Researcher: The target is the nonstructural protein from Microviridae sp., possibly one domain of it, and the binder is a nanobody.
Target sequence: MGVHAPSSSIKGHNMTNQMYSIYDEIIQTYNLPFTAINDADAMRMFYNASLNEDTTLHKSPTDFTLYYVAEYNSDTGSYNNITPPKQIIKLTSLNQQNQINE
Starting nanobody sequence: QVQLQESGGGLVQAGGSLRLSCAASGTITGNYVDGWYRQAPGKQREWVAGITTRGSTKYADFVKGRFTISRDNAKNTVFLQMNSLKPEDTAVYYCNRRHPLRVMEPSPWGKGTQVTVSS

Predicted structure:
Amino acid sequence: MGVHAPSSSIKGHNMTNQMYSIYDEIIQTYNLPFTAINDADAMRMFYNASLNEDTTLHKSPTDFTLYYVAEYNSDTGSYNNITPPKQIIKLTSLNQQNQINE
Amino acid sequence: QVQLQESGGGLVQAGGSLRLSCAASGTITGNYVDGWYRQAPGKQREWVAGITTRGSTKYADFVKGRFTISRDNAKNTVFLQMNSLKPEDTAVYYCNRRHPLRVMEPSPWGKGTQVTVSS
Repeated sequence: MGVHAPSSSIKGHNMTNQMYSIYDEIIQTYNLPFTAINDADAMRMFYNASLNEDTTLHKSPTDFTLYYVAEYNSDTGSYNNITPPKQIIKLTSLNQQNQINE
Repeated sequence: QVQLQESGGGLVQAGGSLRLSCAASGTITGNYVDGWYRQAPGKQREWVAGITTRGSTKYADFVKGRFTISRDNAKNTVFLQMNSLKPEDTAVYYCNRRHPLRVMEPSPWGKGTQVTVSS
């Protein structure tokens, strides 16, 4: 059984998972959150989901914006809310950055 | 799982009216937002109106006052009453059932119905 000495100074390690949500601008509702390593990872997941032609993300990208909503601490099982949620990127802006045309 | 089918499109003169229907098949549980979108050739699909299973409605600014969305839960059908139609309303109209919490999952879309408004 390993003993881990908690330290905020452990470099290169993050003991929390960042939690993101896709905000639906039309119905003004946050979707179920998902975890990612960081903003870039969350943006990649958001973009990849939008490539699925069977989703509303693909069919109407103007409806959606990615937000950072909470941290989950795997050491304690607790959440720390980001209040207010931090806007990361609109889907249309993310599509422009990736230069993908239909 | 759920299939959607639009009907009621057609050719109409400016100032006229049409009523679109979106019939859903299959057994449905839970809360959804049903909506109408439209897409003109060469343009992005744009949201027109939405209605929750509990009957709450919202409209895009460009159609406010002219269109009314409604639902008949017994028939599992959503309607879009379009009045005072303009040539710029010409498009293929699609209905969609959106899961408010699960947007990354595939969601049902209809095949669309053409609305053509002539001047």

Modeller: Structures and outcomes here are all computed: each effect comes from how a structure prediction model rates the interface, and no experiment has confirmed any of it.

Researcher: Numbering each chain sequentially, take p.Ser107Leu. Ser107 is in the nanobody's CDR3, where its backbone hydrogen-bonds with the backbone of the target's Asp54 and its side chain hydrogen-bonds to the target's Thr56. Would the leucine mutant be preferred over the starting design?

Modeller: No, the starting design is predicted to bind far better, so it remains the incumbent. The model finds no reliable placement for Leu107. A bulky, greasy side chain probably suits this polar spot poorly.

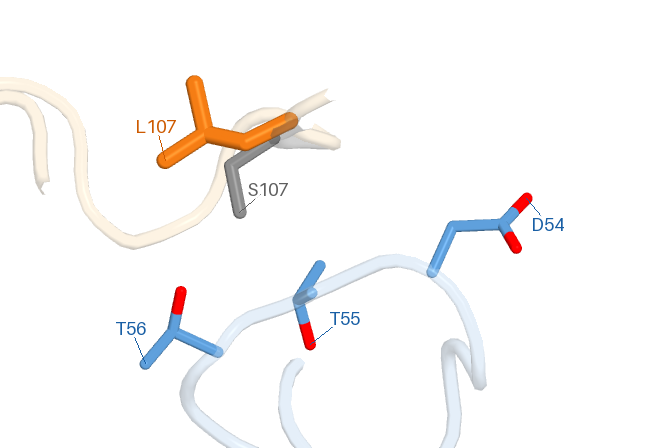
Close-up of p.Ser107Leu, with the old side chain gray, the new one orange, and the target's Asp54, Thr55 and Thr56 blue. Only one of the repeated predictions is pictured each time, with dashes for its possible hydrogen bonds; the discussion ignores those that don't recur across predictions.

Researcher: Now p.Glu105Arg, also in CDR3. Glu105 only brushes the target's Thr55, and the swap reverses its charge. Better, worse or tie?

Modeller: Worse, by prediction, and the incumbent stays. Arg105 grazes Thr55 just as lightly as the glutamate does, so the contacts don't explain the drop.

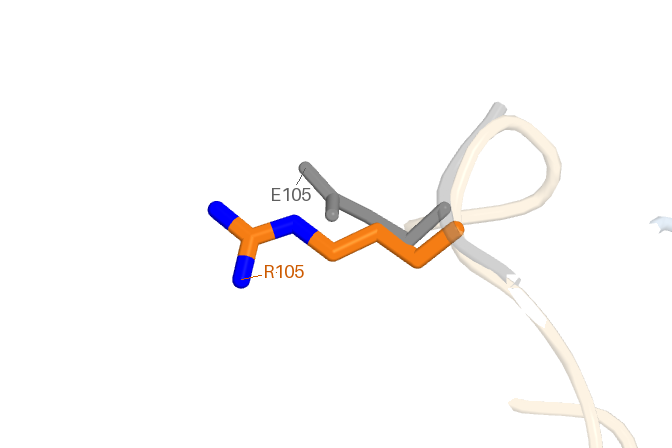
Close-up of p.Glu105Arg, where no target residue is close enough to be drawn.

Researcher: Next door is Pro106, which rests against the target's Asp54. p.Pro106Lys puts a positive charge beside that acid. Would it be a gain or a loss for binding?

Modeller: A loss, the model expects, so the incumbent is unchanged. Lys106 still rests against Asp54 and even forms a salt bridge with it. The listed contacts improve while the prediction worsens, so they can't account for the result. One added charge pair is evidently not enough.

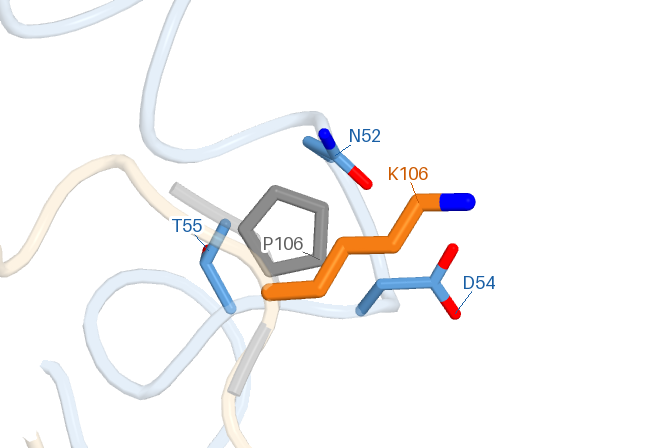
Close-up of p.Pro106Lys beside the target's Asn52, Asp54 and Thr55.

Researcher: Moving to CDR1, Val33 sits against the target's Ile27. What's your verdict on p.Val33Ser: a help, a hindrance, or neither?

Modeller: A hindrance, as predicted, and the incumbent holds. Ser33 has no dependable position in the model. Serine is smaller and more polar than valine, so it likely offers Ile27 too little greasy surface.

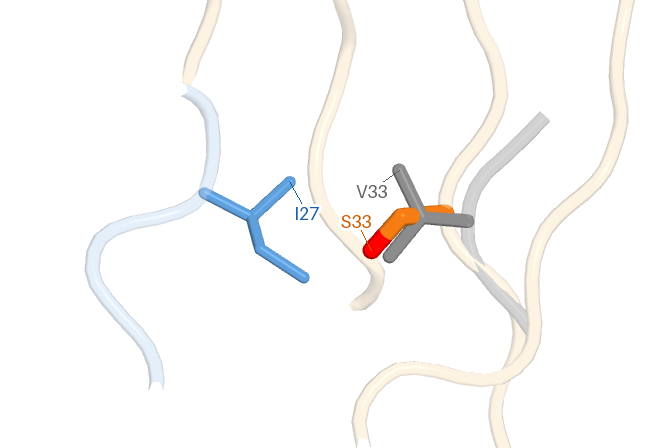
Close-up of p.Val33Ser beside the target's Ile27.

Researcher: Back in CDR3, Arg102 uses its backbone to hydrogen-bond to the target's Asn31, and it also lies against the target's Leu32. Would the p.Arg102Phe mutant be preferred over the incumbent?

Modeller: No, the incumbent is predicted to bind better and is kept. Phe102 isn't placed with any confidence. Phenylalanine could in principle suit a greasy neighbor like Leu32, but a rigid aromatic ring may not settle here as arginine's flexible chain does. That reading is tentative.

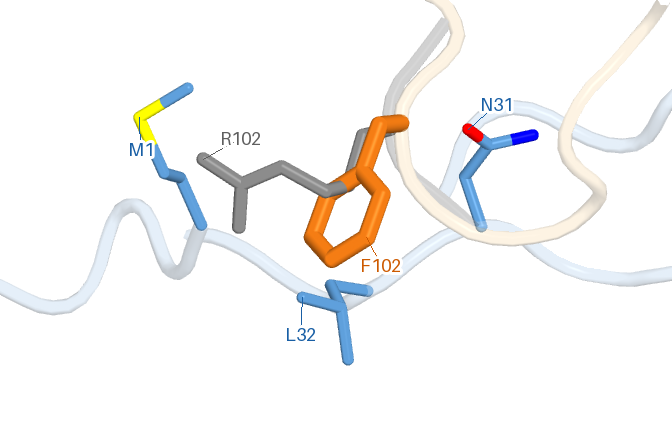
Close-up of p.Arg102Phe beside the target's Met1, Asn31 and Leu32.

Researcher: Met104, further along CDR3, nestles among the target's Ile22, Phe34 and Ala49. How would you tag p.Met104Ser: better, worse or tie?

Modeller: Worse, on the model's estimate, with no change of incumbent. Ser104 has no trustworthy pose. The likely reason is that a short, polar side chain can't replace methionine's long, greasy one among these nonpolar neighbors.

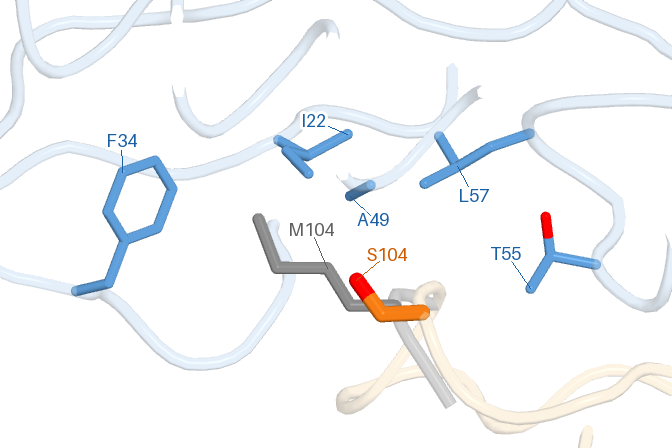
Close-up of p.Met104Ser beside the target's Ile22, Phe34, Ala49, Thr55 and Leu57.

Researcher: Let's return to position 107 with p.Ser107Gly. The serine has its backbone pairing with Asp54 and its side-chain hydrogen bond to Thr56; glycine has no side chain at all. Gain or loss?

Modeller: Neither one; the two are predicted to be about level, and the incumbent stays. Gly107 merely skims Asp54. Elsewhere, the nanobody's Arg98 now leans on Thr56, and its Trp109 hydrogen-bonds to the backbone of Asp54. Against that, Tyr37 loses its hydrogen bond to Asp63, Lys58 its bond to the backbone of Ile26, and Arg98 its salt bridge with Asp63. The gains and losses may roughly cancel.

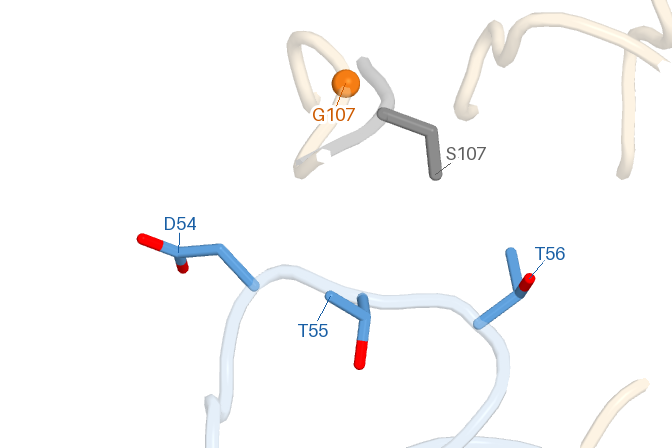
Close-up of p.Ser107Gly beside the target's Asp54, Thr55 and Thr56.

Researcher: Asn96 is at the start of CDR3 and makes only slight contact with the target's Thr56. Is p.Asn96Ser a help, a hindrance, or neither?

Modeller: A help, according to the prediction, and this mutant becomes the incumbent. Ser96 has no steady contact with the target, so the benefit doesn't come from a new contact there, and the contacts leave it unexplained.

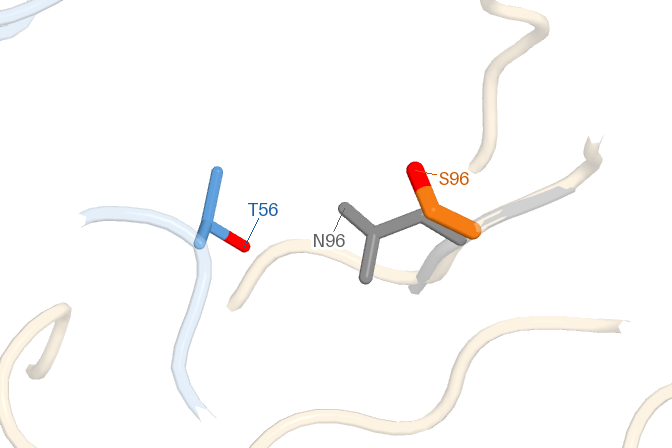
Close-up of p.Asn96Ser beside the target's Thr56.

Researcher: With Ser96 carried forward, look at Arg98 in CDR3. It forms salt bridges with the target's Asp24 and Asp63 and rests against Asp24 and Ile27. Would p.Arg98Asp be preferred over the incumbent?

Modeller: No, the incumbent is predicted to bind far better, and it stays. Asp98 has no settled pose. The swap puts a negative charge where the target already presents two, so repulsion probably replaces attraction.

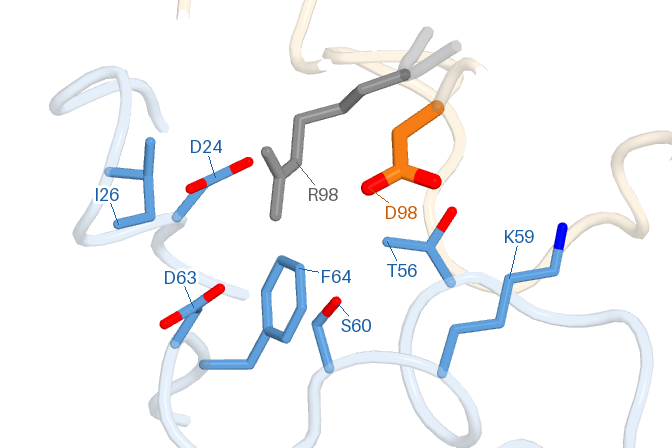
Close-up of p.Arg98Asp beside the target's Asp24, Ile26, Thr56, Lys59, Ser60, Asp63 and Phe64.

Researcher: Pro100, also in CDR3, lightly touches the target's Ile27, Thr29 and Asn31. Tag p.Pro100Tyr for me: better, worse or tie?

Modeller: Worse, the model predicts, so the incumbent is retained. Tyr100 does lie more firmly against Ile27 and Thr29. But Lys58 loses its hydrogen bond to the backbone of Ile26, and Arg98 no longer rests on Ile27. The larger side chain perhaps gains its contact at its neighbors' expense.

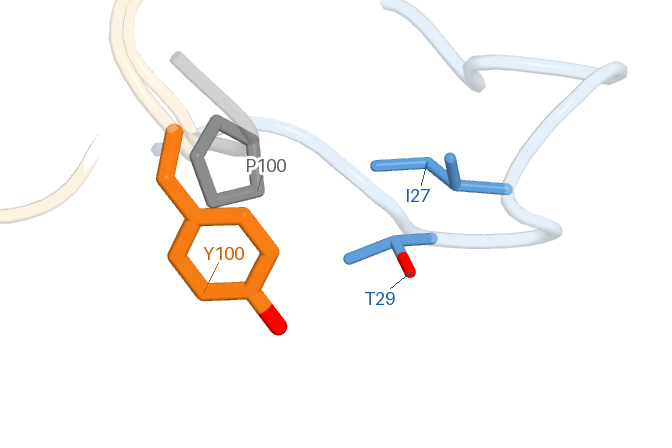
Close-up of p.Pro100Tyr beside the target's Ile27 and Thr29.

Researcher: What about p.Pro100Ile, which is greasy but not aromatic? The proline it replaces has the same light touches on Ile27, Thr29 and Asn31. Gain or loss?

Modeller: A loss, by prediction, and the incumbent is unchanged. Ile100 settles against Ile27, yet Arg98 gives up its own contact with Ile27, and Ser107 loses its hydrogen bond to Thr56. As with tyrosine, local packing seems to be offset by what goes missing nearby.

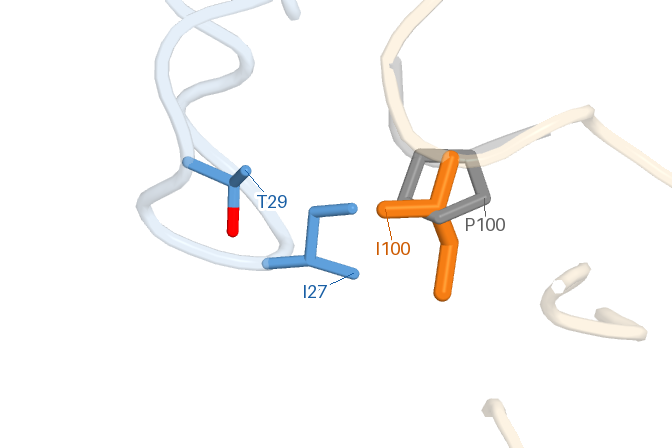
Close-up of p.Pro100Ile beside the target's Ile27 and Thr29.

Researcher: Val103 sits deep in the CDR3 contact, against the target's Ile22, Asn31, Leu57 and Phe64, while its backbone hydrogen-bonds to Asn31. Your verdict on p.Val103Tyr?

Modeller: A hindrance, and a large one in the prediction; the incumbent stays. The model can't place Tyr103 reliably. Tyrosine is much larger than valine and carries a polar hydroxyl, so it probably fits badly in this mostly greasy setting.

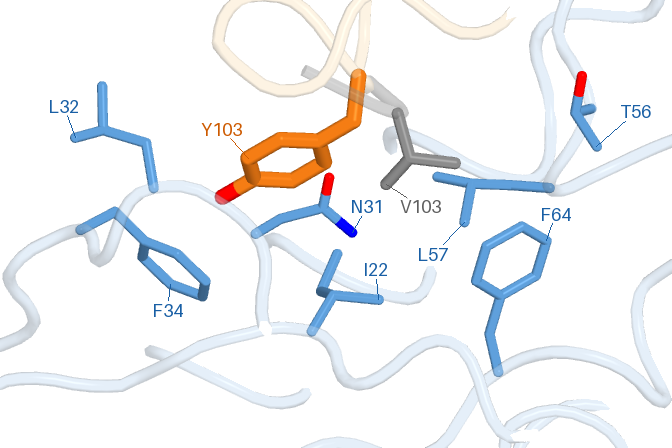
Close-up of p.Val103Tyr beside the target's Ile22, Asn31, Leu32, Phe34, Thr56, Leu57 and Phe64.

Researcher: Back to Arg98, with its salt bridges to Asp24 and Asp63 and its contact with Ile27. p.Arg98Gly removes the charge without reversing it. Would that mutant be preferred?

Modeller: No, the incumbent is again predicted to bind far better, and it is kept. Gly98 has no confident position. Losing the positive charge opposite two acids is probably costly even when no negative charge takes its place.

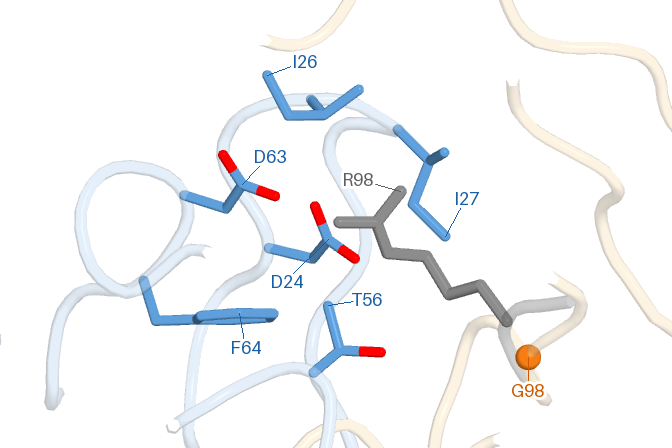
Close-up of p.Arg98Gly, laid onto the earlier design's pose, beside the target's Asp24, Ile26, Ile27, Thr56, Asp63 and Phe64.

Researcher: Consider p.Ser107Lys. Ser107 still pairs with Asp54 through its backbone and with Thr56 through its side chain, and lysine is polar but long and charged. Better, worse or tie?

Modeller: Worse, and by a wide margin in the model, so the incumbent holds. Lys107 has no dependable pose. A long, charged side chain probably suits this spot no better than a greasy one, even with Asp54 nearby.

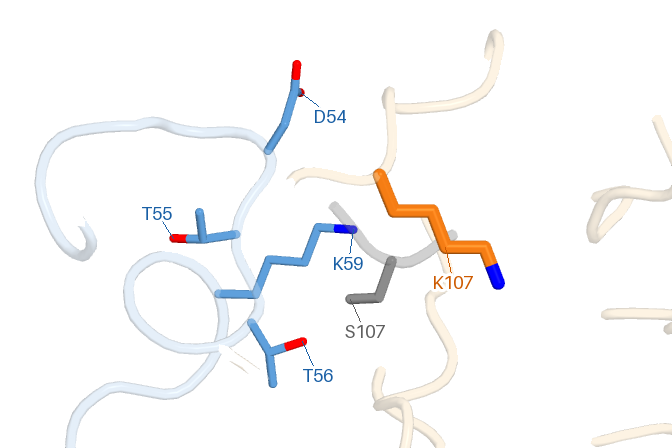
Close-up of p.Ser107Lys beside the target's Asp54, Thr55, Thr56 and Lys59.

Researcher: Then p.Ser107Asn, which is polar, uncharged and shorter than lysine. It replaces the same serine contacts with Asp54 and Thr56. Gain or loss?

Modeller: A gain, the model predicts, and this mutant becomes the incumbent, with Ser96 still in place. Asn107 keeps the backbone pairing with Asp54. Its side chain hydrogen-bonds to Thr56 and also to that residue's backbone. Arg98 moves onto Thr56, giving up its contacts with Asp24 and Ile27 but not its salt bridge with Asp24, and Tyr37 loses its bond to Asp63. The extra hydrogen bond from a compact polar side chain is the likeliest reason.

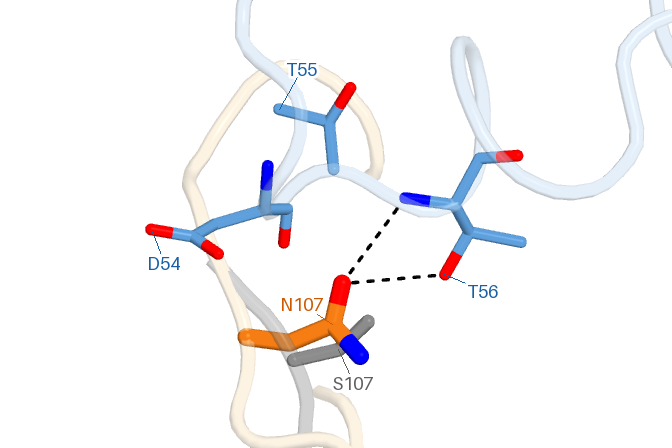
Close-up of p.Ser107Asn beside the target's Asp54, Thr55 and Thr56.

Researcher: Leu101 in CDR3 pairs backbone to backbone with the target's Leu32 and also covers it with its side chain. p.Leu101Ala trims that side chain. Help, hindrance, or neither?

Modeller: A hindrance, with a large predicted drop, and the incumbent stays. Ala101 keeps the backbone pairing but loses the side-chain contact with Leu32. Lys58 gains a contact with Ile26, which doesn't make up for it. The greasy bulk of leucine probably matters here.

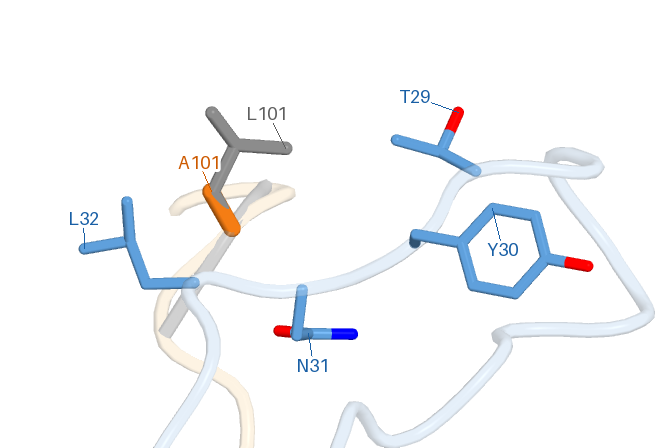
Close-up of p.Leu101Ala beside the target's Thr29, Tyr30, Asn31 and Leu32.

Researcher: In CDR1 again, Val33 has no steady contact with the target in the current incumbent. Would the p.Val33Ile mutant, slightly larger and just as greasy, be preferred?

Modeller: Yes, it is predicted to bind better, and it becomes the incumbent, keeping Ser96 and Asn107. Ile33 now rests against the target's Ile27. The added greasy surface probably lets it reach and hold that contact.

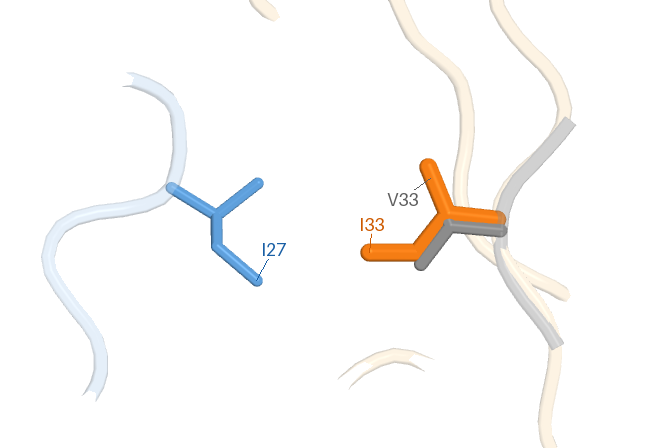
Close-up of p.Val33Ile beside the target's Ile27.

Researcher: In this incumbent, Arg98 has a salt bridge with Asp24 and leans on Thr56. How do you tag p.Arg98Ser, a small polar replacement?

Modeller: Worse, and far worse by the model's reckoning, so the incumbent remains. Ser98 finds no reliable pose. Serine is polar but has no positive charge to offer Asp24, which is the probable problem.

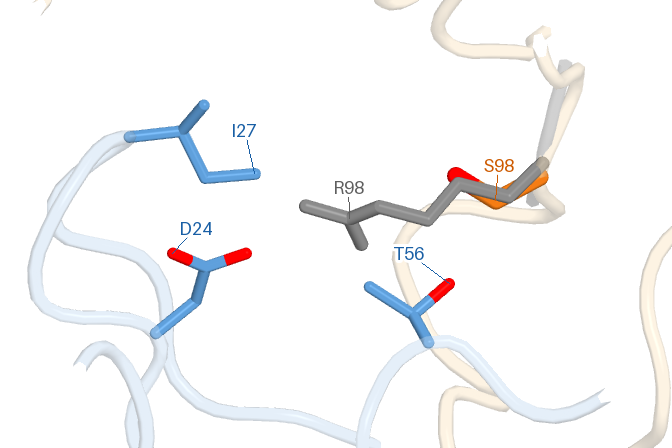
Close-up of p.Arg98Ser beside the target's Asp24, Ile27 and Thr56.

Researcher: One for position 100: p.Pro100Arg. The proline now only grazes the target's Ile27 and Asn31. Gain or loss?

Modeller: Neither one; the prediction puts them about level, and the incumbent stays. Arg100 rests against Ile27, but Ile33 loses its own contact with that same residue. One contact seems to be traded for another.

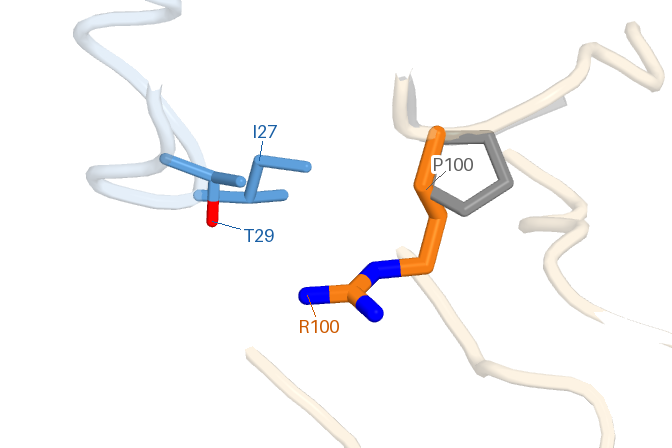
Close-up of p.Pro100Arg beside the target's Ile27 and Thr29.

Researcher: So which design is the best overall?

Modeller: The incumbent that carries p.Asn96Ser + p.Ser107Asn + p.Val33Ile. It is predicted to bind far better than the starting design, and its modelled interface is confident.
Final nanobody sequence: QVQLQESGGGLVQAGGSLRLSCAASGTITGNYIDGWYRQAPGKQREWVAGITTRGSTKYADFVKGRFTISRDNAKNTVFLQMNSLKPEDTAVYYCSRRHPLRVMEPNPWGKGTQVTVSS

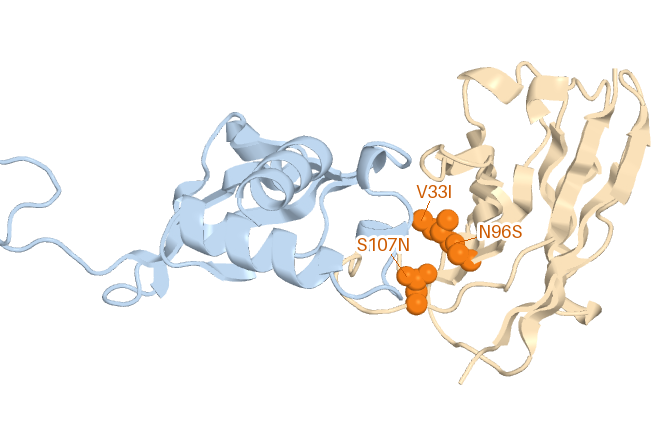
The whole final complex, with the target pale blue, the nanobody pale orange, and the side chains that differ from the start shown as orange spheres.

Researcher: What does this target want from a binder?

Modeller: The predictions favor a CDR3 that carries most of the interface. Position 98 needs a positive charge facing Asp24: aspartate, glycine and serine all fare far worse there. Positions 101, 103 and 104 favor greasy side chains of the right size. Leucine covers Leu32, valine fits among Ile22, Leu57 and Phe64, and methionine reaches Ile22, Phe34 and Ala49. Trimming 101, enlarging 103 or making 104 small and polar is predicted to cost binding.

Researcher: And the other positions?

Modeller: Position 107 favors a compact, polar, uncharged side chain that can hydrogen-bond at Thr56. Asparagine leads, serine and glycine are about level, and leucine and lysine are best avoided. Position 33 favors greasy bulk against Ile27, so isoleucine over valine, and valine over serine. At position 100, extra contact with Ile27 brings no predicted benefit: tyrosine and isoleucine lose ground, and arginine, tried in a later incumbent, only ties.

Researcher: Where is the advice weakest?

Modeller: At positions 96, 105 and 106. Serine is favored at 96, and the original glutamate and proline at 105 and 106, but the contacts don't say why. Arginine is favored over phenylalanine at 102, though that rests on a single swap. Tyr37, Trp47, Lys58 and Trp109 also touch the target in the final model, but no swap tests them. The broad lesson is to match charge to the acids, grease to the greasy patches and compact polarity to Thr56, and to check whether a new contact costs an old one.